# Reading a minibinder's interface with histone H1

The target is the H15 domain of histone H1-I from Volvox carteri: THPPYIEMVKDAITTLKERNGSSLPALKKFIENKYGKDIHDKNFAKTLSQVVKTFVKGGKLVKVKGSFKLSE

The starting design is an 82-residue minibinder: SSEEERREIIELNQLKDLINAESDIEDAAKKGDKKAIEKHIKKFRKYINSKKFKRLFNGFSKDYKEMVEEEIEEVKKVIKKL

Predicted structure:
Amino acid sequence: THPPYIEMVKDAITTLKERNGSSLPALKKFIENKYGKDIHDKNFAKTLSQVVKTFVKGGKLVKVKGSFKLSE
Amino acid sequence: SSEEERREIIELNQLKDLINAESDIEDAAKKGDKKAIEKHIKKFRKYINSKKFKRLFNGFSKDYKEMVEEEIEEVKKVIKKL
């Protein structure tokens, strides 16, 4: 099994430590590499995209020029 | 918490089911497979109108309710274009 999506995204952002946050492709690549064996979703990329959009709306993430950072 | 994890799994499963419905309808349409198109649309409509779906959906967080509602509309848009 894998952690909830919010926890996988937090792991990716904190591990990648990119200055302007992490892009959706970067999040996807990191999560696939680390958690891919446990993800059973043939449409993972689309699921991740929708979840990230919702995290921005909910204030868990902040969008910065096409990349995403954790909210303060 | 383990309760929050369990809730998010249920919430995410509905989202995944709807995203798969969208993909299945789009794929069937690309192939021109009218029988598969009808099957997938019927499955989608039955899913969102079921008592189980509505009961689980009503218990979701505001953010997940909004996400699920948006994906339902995306599926409807795909159907409308057919």

The target site combines a nonpolar patch (Pro4, Tyr5, Val51) with polar residues (Asp41, Asn43, Thr47, Gln50, Thr54) and positive charges (Lys42, Lys46, Lys57). The binder meets it with helices 1 and 4.

All structures and effects on binding here are computed estimates, not measurements. Each variant is made from, and compared with, the best design so far, called the working design.

## 1. Positions 69 and 78

What happens to binding with leucine in place of Glu69 and alanine in place of Val78? It likely stays put.

Neither helix 4 position has a steady target contact before or after, which may explain the tie. Contacts shift elsewhere, including the loss of binder Glu70's salt bridge to target Lys57. Neither mutation is kept.

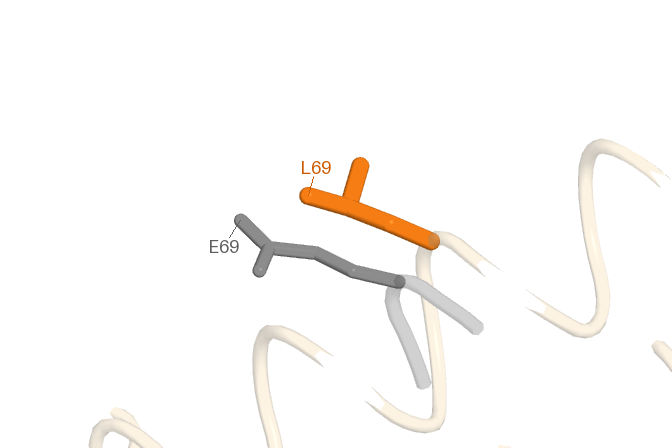
Leucine in place of Glu69, with the old side chain gray and the new one orange; target residues, blue in close-ups, are too distant to appear. In every panel, a dashed line is a polar contact in that particular model; the text goes by what most predictions agree on, which may be fewer bonds.

## 2. Positions 16 and 31

Which direction does binding move with phenylalanine in place of Lys16 and alanine in place of Lys31? Downward, by prediction.

In helix 1, Lys16 rests against target Asp41, while Lys31 has no steady partner. The variant cannot be placed reliably and is dropped. An aromatic ring may suit that acidic neighbor poorly, though either mutation could be responsible.

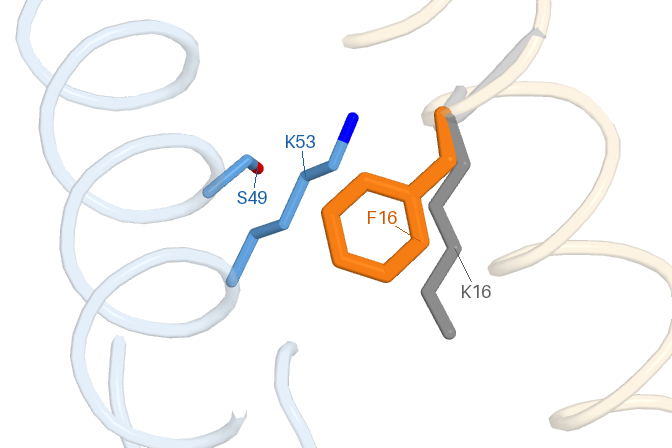
Phenylalanine in place of Lys16, with the old binder overlaid on the new pose and target Ser49 and Lys53 drawn.

## 3. Positions 23 and 63

What do aspartate in place of Ser23 and glutamate in place of Asp63 do to affinity? They are predicted to lower it.

Ser23 in helix 1 grazes target Asn43, and Asp63 in helix 4 grazes target Thr54, Gly58 and Lys60. These faint contacts do not explain why the variant's binding position becomes uncertain. The working design stands.

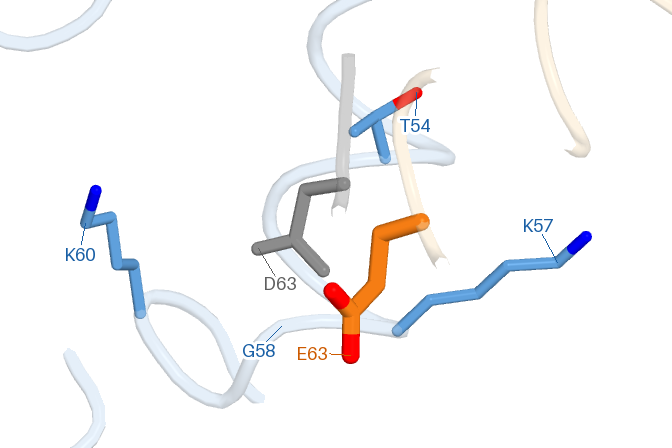
Glutamate in place of Asp63, with target Thr54, Lys57, Gly58 and Lys60.

## 4. Positions 43 and 67

Do alanine in place of Lys43 and proline in place of Met67 cost any binding? No, predicted binding holds.

Binder position 43, in helix 2, makes no steady contact either way. Met67 in helix 4 lies against target Gln50, Val51 and Thr54, whereas proline only brushes Thr54. The binder shifts, its Glu8 pairing with target Lys60 and its Leu12 moving from target Tyr5 to Val51, which may compensate. Neither mutation is kept.

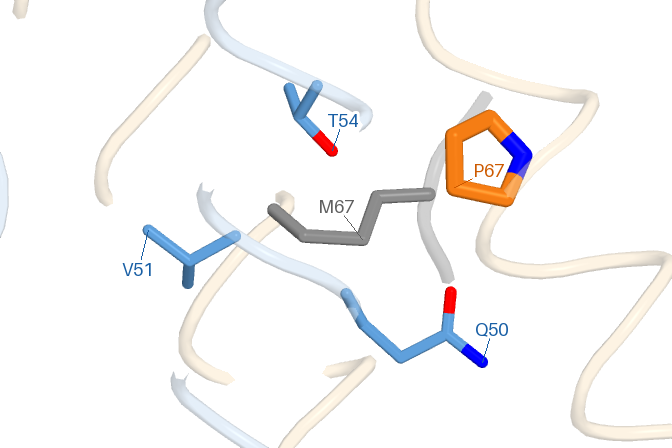
Proline in place of Met67, with target Gln50, Val51 and Thr54.

## 5. Positions 5 and 20

Are tryptophan in place of Glu5 and serine in place of Asn20 likely to make the binder stickier? No, binding is likely unchanged.

Both lie in helix 1. Tryptophan keeps the contact with target Pro4 and adds Pro3. Serine gives up Asn20's hydrogen bond to target Asn43, but binder Ser23 forms one instead. The exchanges appear to balance, and the working design stays.

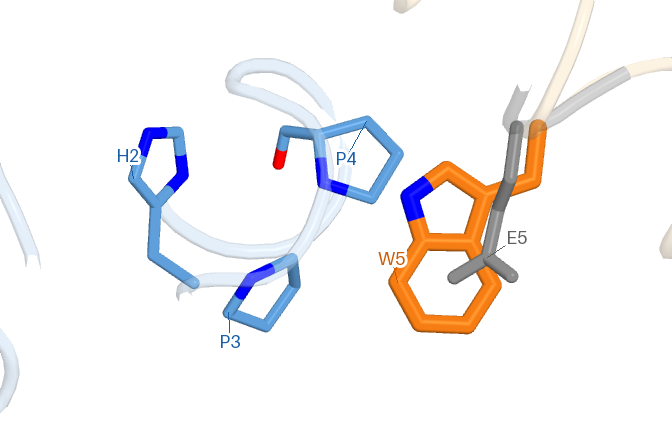
Tryptophan in place of Glu5, with target His2, Pro3 and Pro4.

## 6. Positions 12 and 19

Do tyrosine in place of Leu12 and tryptophan in place of Ile19 enhance binding? No, they are predicted to reduce it.

Along helix 1, Leu12 meets target Tyr5, and Ile19 nestles against target Asn43, Lys46 and Thr47. The variant finds no dependable fit and is discarded. Either large ring might crowd this face.

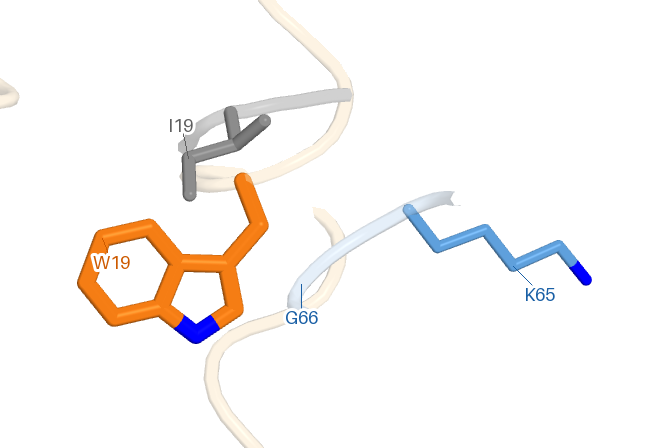
Tryptophan in place of Ile19, with the old binder overlaid on the new pose and target Lys65 and Gly66 drawn.

## 7. Position 71

What happens to binding with aspartate in place of Glu71? It likely goes down.

Glu71 in helix 4 only just reaches target Lys46 and Gln50, and with aspartate the binder's placement is uncertain. Aspartate keeps the charge but is one carbon shorter, suggesting that reach matters. The mutation is dropped.

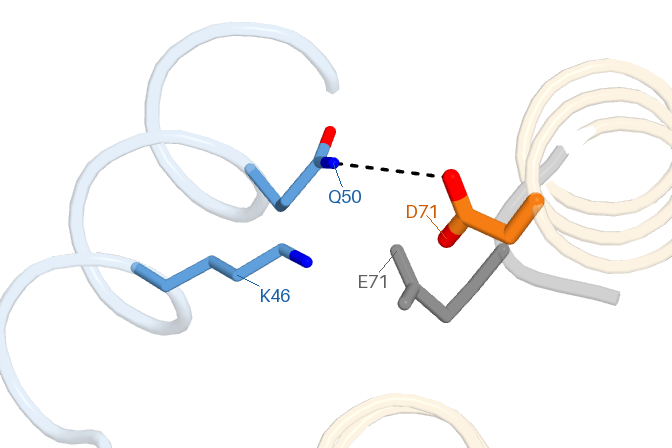
Aspartate in place of Glu71, with target Lys46 and Gln50.

## 8. Position 19

Which direction does binding move with leucine in place of Ile19? The prediction points downward.

Isoleucine's fit against target Asn43, Lys46 and Thr47 gives way to an unreliable pose. Leucine is the same size but branches farther from the backbone, so this spot seems sensitive to shape. Ile19 stays.

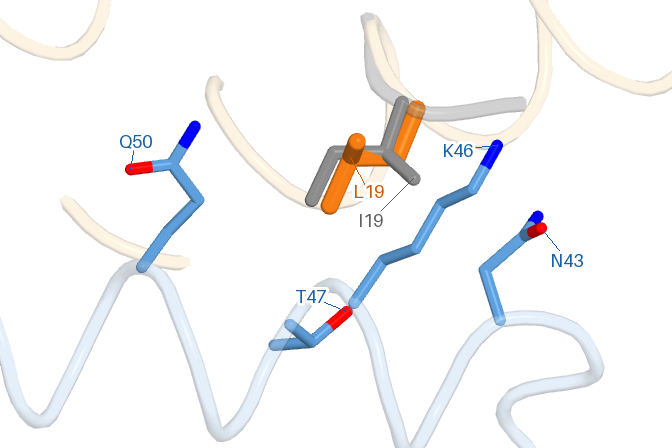
Leucine in place of Ile19, with target Asn43, Lys46, Thr47 and Gln50.

## 9. Positions 12 and 78

What do isoleucine in place of Leu12 and alanine in place of Val78 do to affinity? They raise predicted affinity greatly.

Ile12 keeps leucine's contact with target Tyr5 and adds Val51, plausibly filling the nonpolar patch better. Binder position 78 still has no steady contact. That points toward Ile12, although neither mutation is tested alone. Both enter the working design.

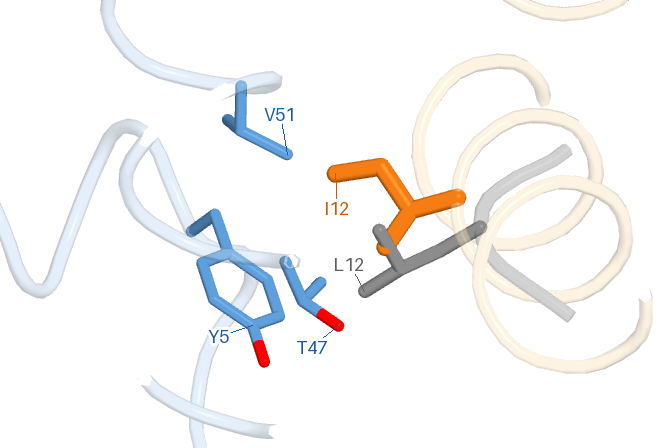
Isoleucine in place of Leu12, with target Tyr5, Thr47 and Val51.

## 10. Position 19

Does phenylalanine in place of Ile19 cost any binding? Yes, much of the predicted binding is lost.

The binder no longer settles into a clear position. A flat, bulky ring presumably cannot copy isoleucine's fit against target Asn43, Lys46 and Thr47. The working design keeps Ile19.

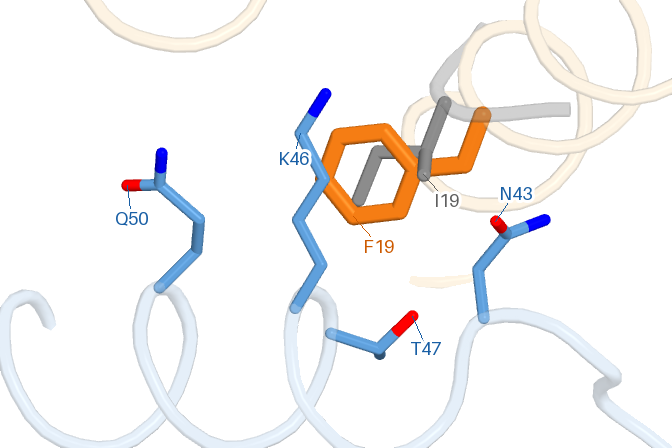
Phenylalanine in place of Ile19, with target Asn43, Lys46, Thr47 and Gln50.

## 11. Positions 12 and 24

Are methionine in place of Ile12 and tyrosine in place of Asp24 likely to make the binder stickier? No, likely far less sticky.

Ile12 contacts target Tyr5 and Val51, while Asp24, also in helix 1, forms a salt bridge with target Lys42. The variant lacks a trustworthy pose and is dropped. Methionine's flexibility, the lost charge or both could be responsible.

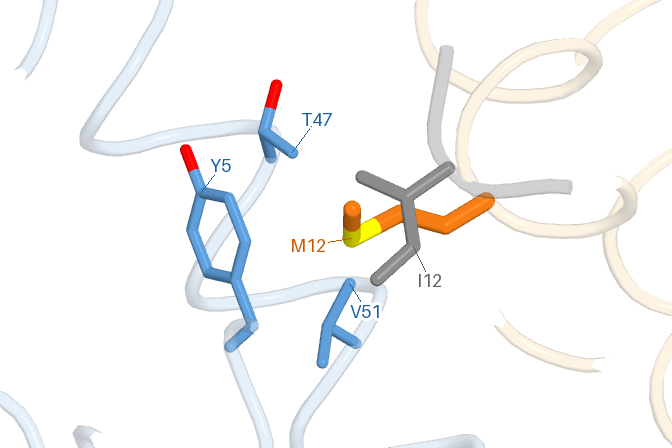
Methionine in place of Ile12, with target Tyr5, Thr47 and Val51.

## 12. Positions 20 and 71

Do lysine in place of Asn20 and glutamine in place of Glu71 enhance binding? Yes, they enhance modelled binding.

Binder Asn20 hydrogen-bonds to target Asn43, and Glu71 by now forms a salt bridge with target Lys46. Their replacements merely graze those partners, and binder Asp24 loses its bridge to target Lys42. The contacts do not explain the gain. Both mutations are carried forward.

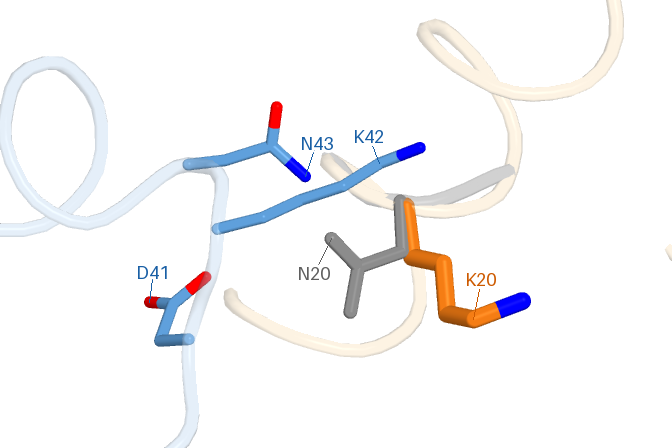
Lysine in place of Asn20, with target Asp41, Lys42 and Asn43.

## 13. Position 71

What happens to binding with tyrosine in place of Gln71? It likely goes up.

Glutamine only brushes target Lys46, whereas tyrosine lies against target Gln50, probably helped by its long, broad side chain. Elsewhere, binder Glu8 trades target Ile6 for Pro4 and Tyr5. Binder Glu26 gains a salt bridge to target Lys46 as binder Asp27 loses one to target Lys42. Tyr71 joins the working design.

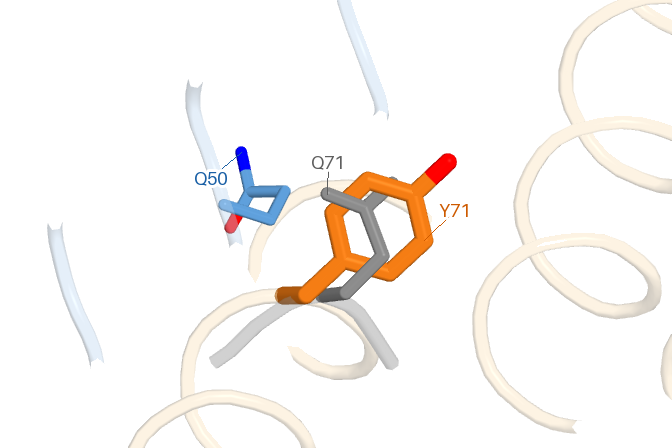
Tyrosine in place of Gln71, with the old binder overlaid on the new pose and target Gln50 drawn.

## 14. Positions 19 and 66

Which direction does binding move with tryptophan in place of Ile19 and asparagine in place of Glu66? Sharply downward, by prediction.

Ile19 sits against target Asn43, Lys46 and Thr47, and Glu66 in helix 4 against target Lys57. The variant has no reliable placement and is dropped. Earlier results make tryptophan a suspect, but losing an acid beside a lysine may contribute.

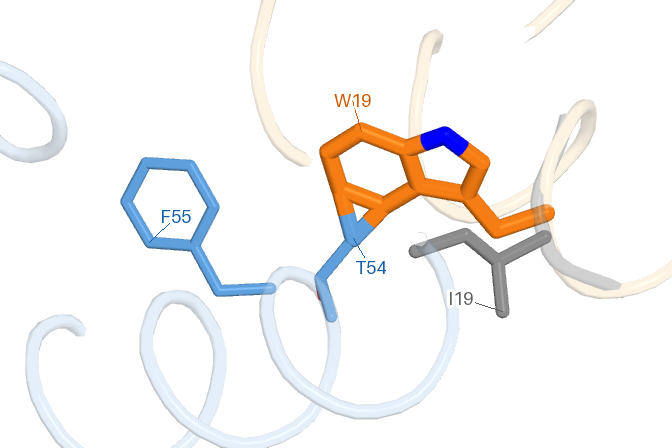
Tryptophan in place of Ile19, with the old binder overlaid on the new pose and target Thr54 and Phe55 drawn.

## 15. Positions 16 and 67

What do alanine in place of Lys16 and proline in place of Met67 do to affinity? They lower computed affinity greatly.

Lys16 rests on target Asp41, while alanine only skims Asp41 and Thr47. Met67 now meets target Gln50 and Lys57, and proline swaps Gln50 for Thr54. Binder Glu5 and Glu8 leave target Pro4, and Glu8 loses its hydrogen bond to the backbone of target Tyr5. New contacts, such as binder Ile12 with target Phe55, apparently fail to compensate. Neither mutation is kept.

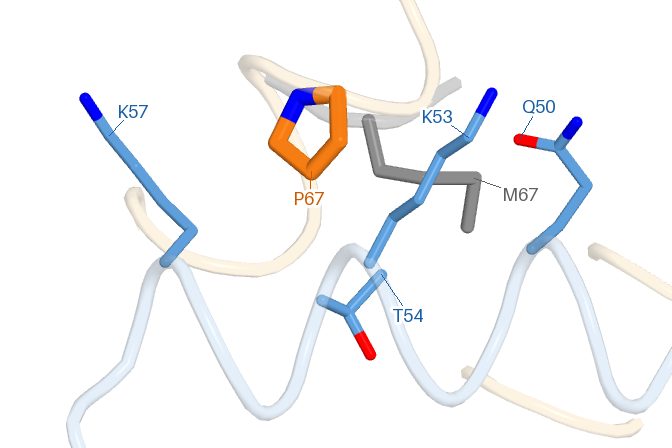
Proline in place of Met67, with target Gln50, Lys53, Thr54 and Lys57.

## 16. Positions 64 and 67

Do glutamate in place of Tyr64 and proline in place of Met67 cost any binding? Yes, a loss is predicted.

In helix 4, position 64 loses its light touch on target Thr54, and position 67 trades target Gln50 and Lys57 for Thr54. Binder Glu8 again leaves target Pro4 and the Tyr5 backbone, pairing with target Lys60. Proline may distort the helix, but variant 4 tolerates it, so any cost seems to depend on the other residues present. The working design stands.

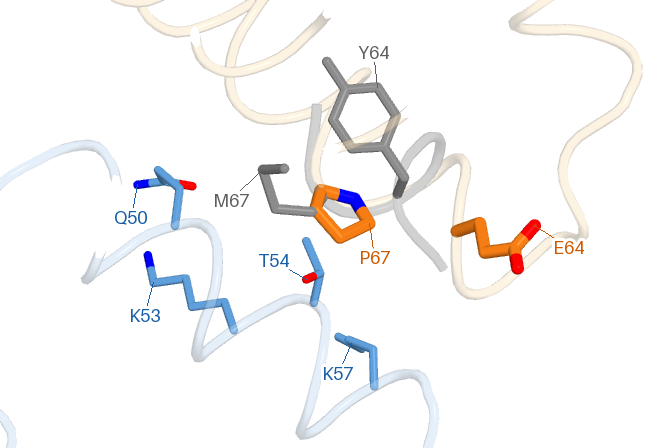
Proline in place of Met67 and glutamate in place of Tyr64, with target Gln50, Lys53, Thr54 and Lys57.

## The final design

The best design is variant 13, predicted to bind far better than the start. It carries isoleucine in place of Leu12, lysine in place of Asn20, tyrosine in place of Glu71 and alanine in place of Val78.

Its sequence is: SSEEERREIIEINQLKDLIKAESDIEDAAKKGDKKAIEKHIKKFRKYINSKKFKRLFNGFSKDYKEMVEEYIEEVKKAIKKL

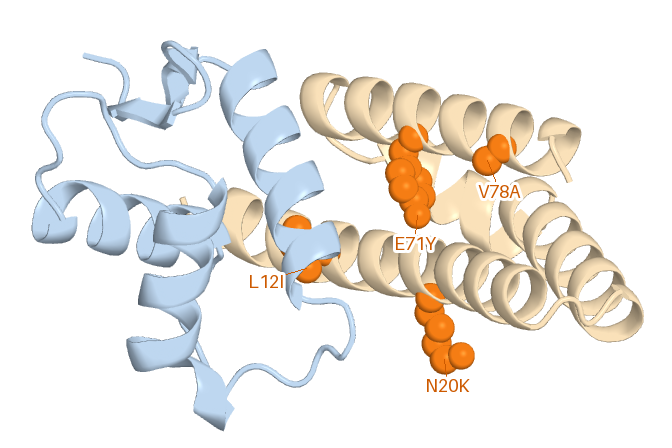
The final complex, with the target pale blue, the binder pale orange and side chains that differ from the start as orange spheres.

## What this target wants

On binder helix 1, the predictions favor compact nonpolar side chains that branch near the backbone: Ile19 against target Asn43, Lys46 and Thr47, and probably Ile12 against target Tyr5 and Val51. On helix 4, they favor tyrosine at position 71, reaching target Gln50 alongside binder Leu15 and Met67.

Charged binder residues complete the modelled interface, though none of these is tested alone. Glu5 and Glu8 meet target Pro4, Glu8 also bonds to the target's Tyr5 backbone, and Lys16 meets target Asp41. Glu22 and Glu26 pair with target Lys46, while Asp63, Glu66 and Glu70 surround target Lys57. Not every salt bridge appears essential, as variant 12 shows.

The predictions argue against leucine or aromatic rings at binder position 19 and against the short aspartate at 71. On weaker evidence from paired mutations, they also discourage tyrosine or methionine at 12, phenylalanine or alanine at 16, and proline at 67.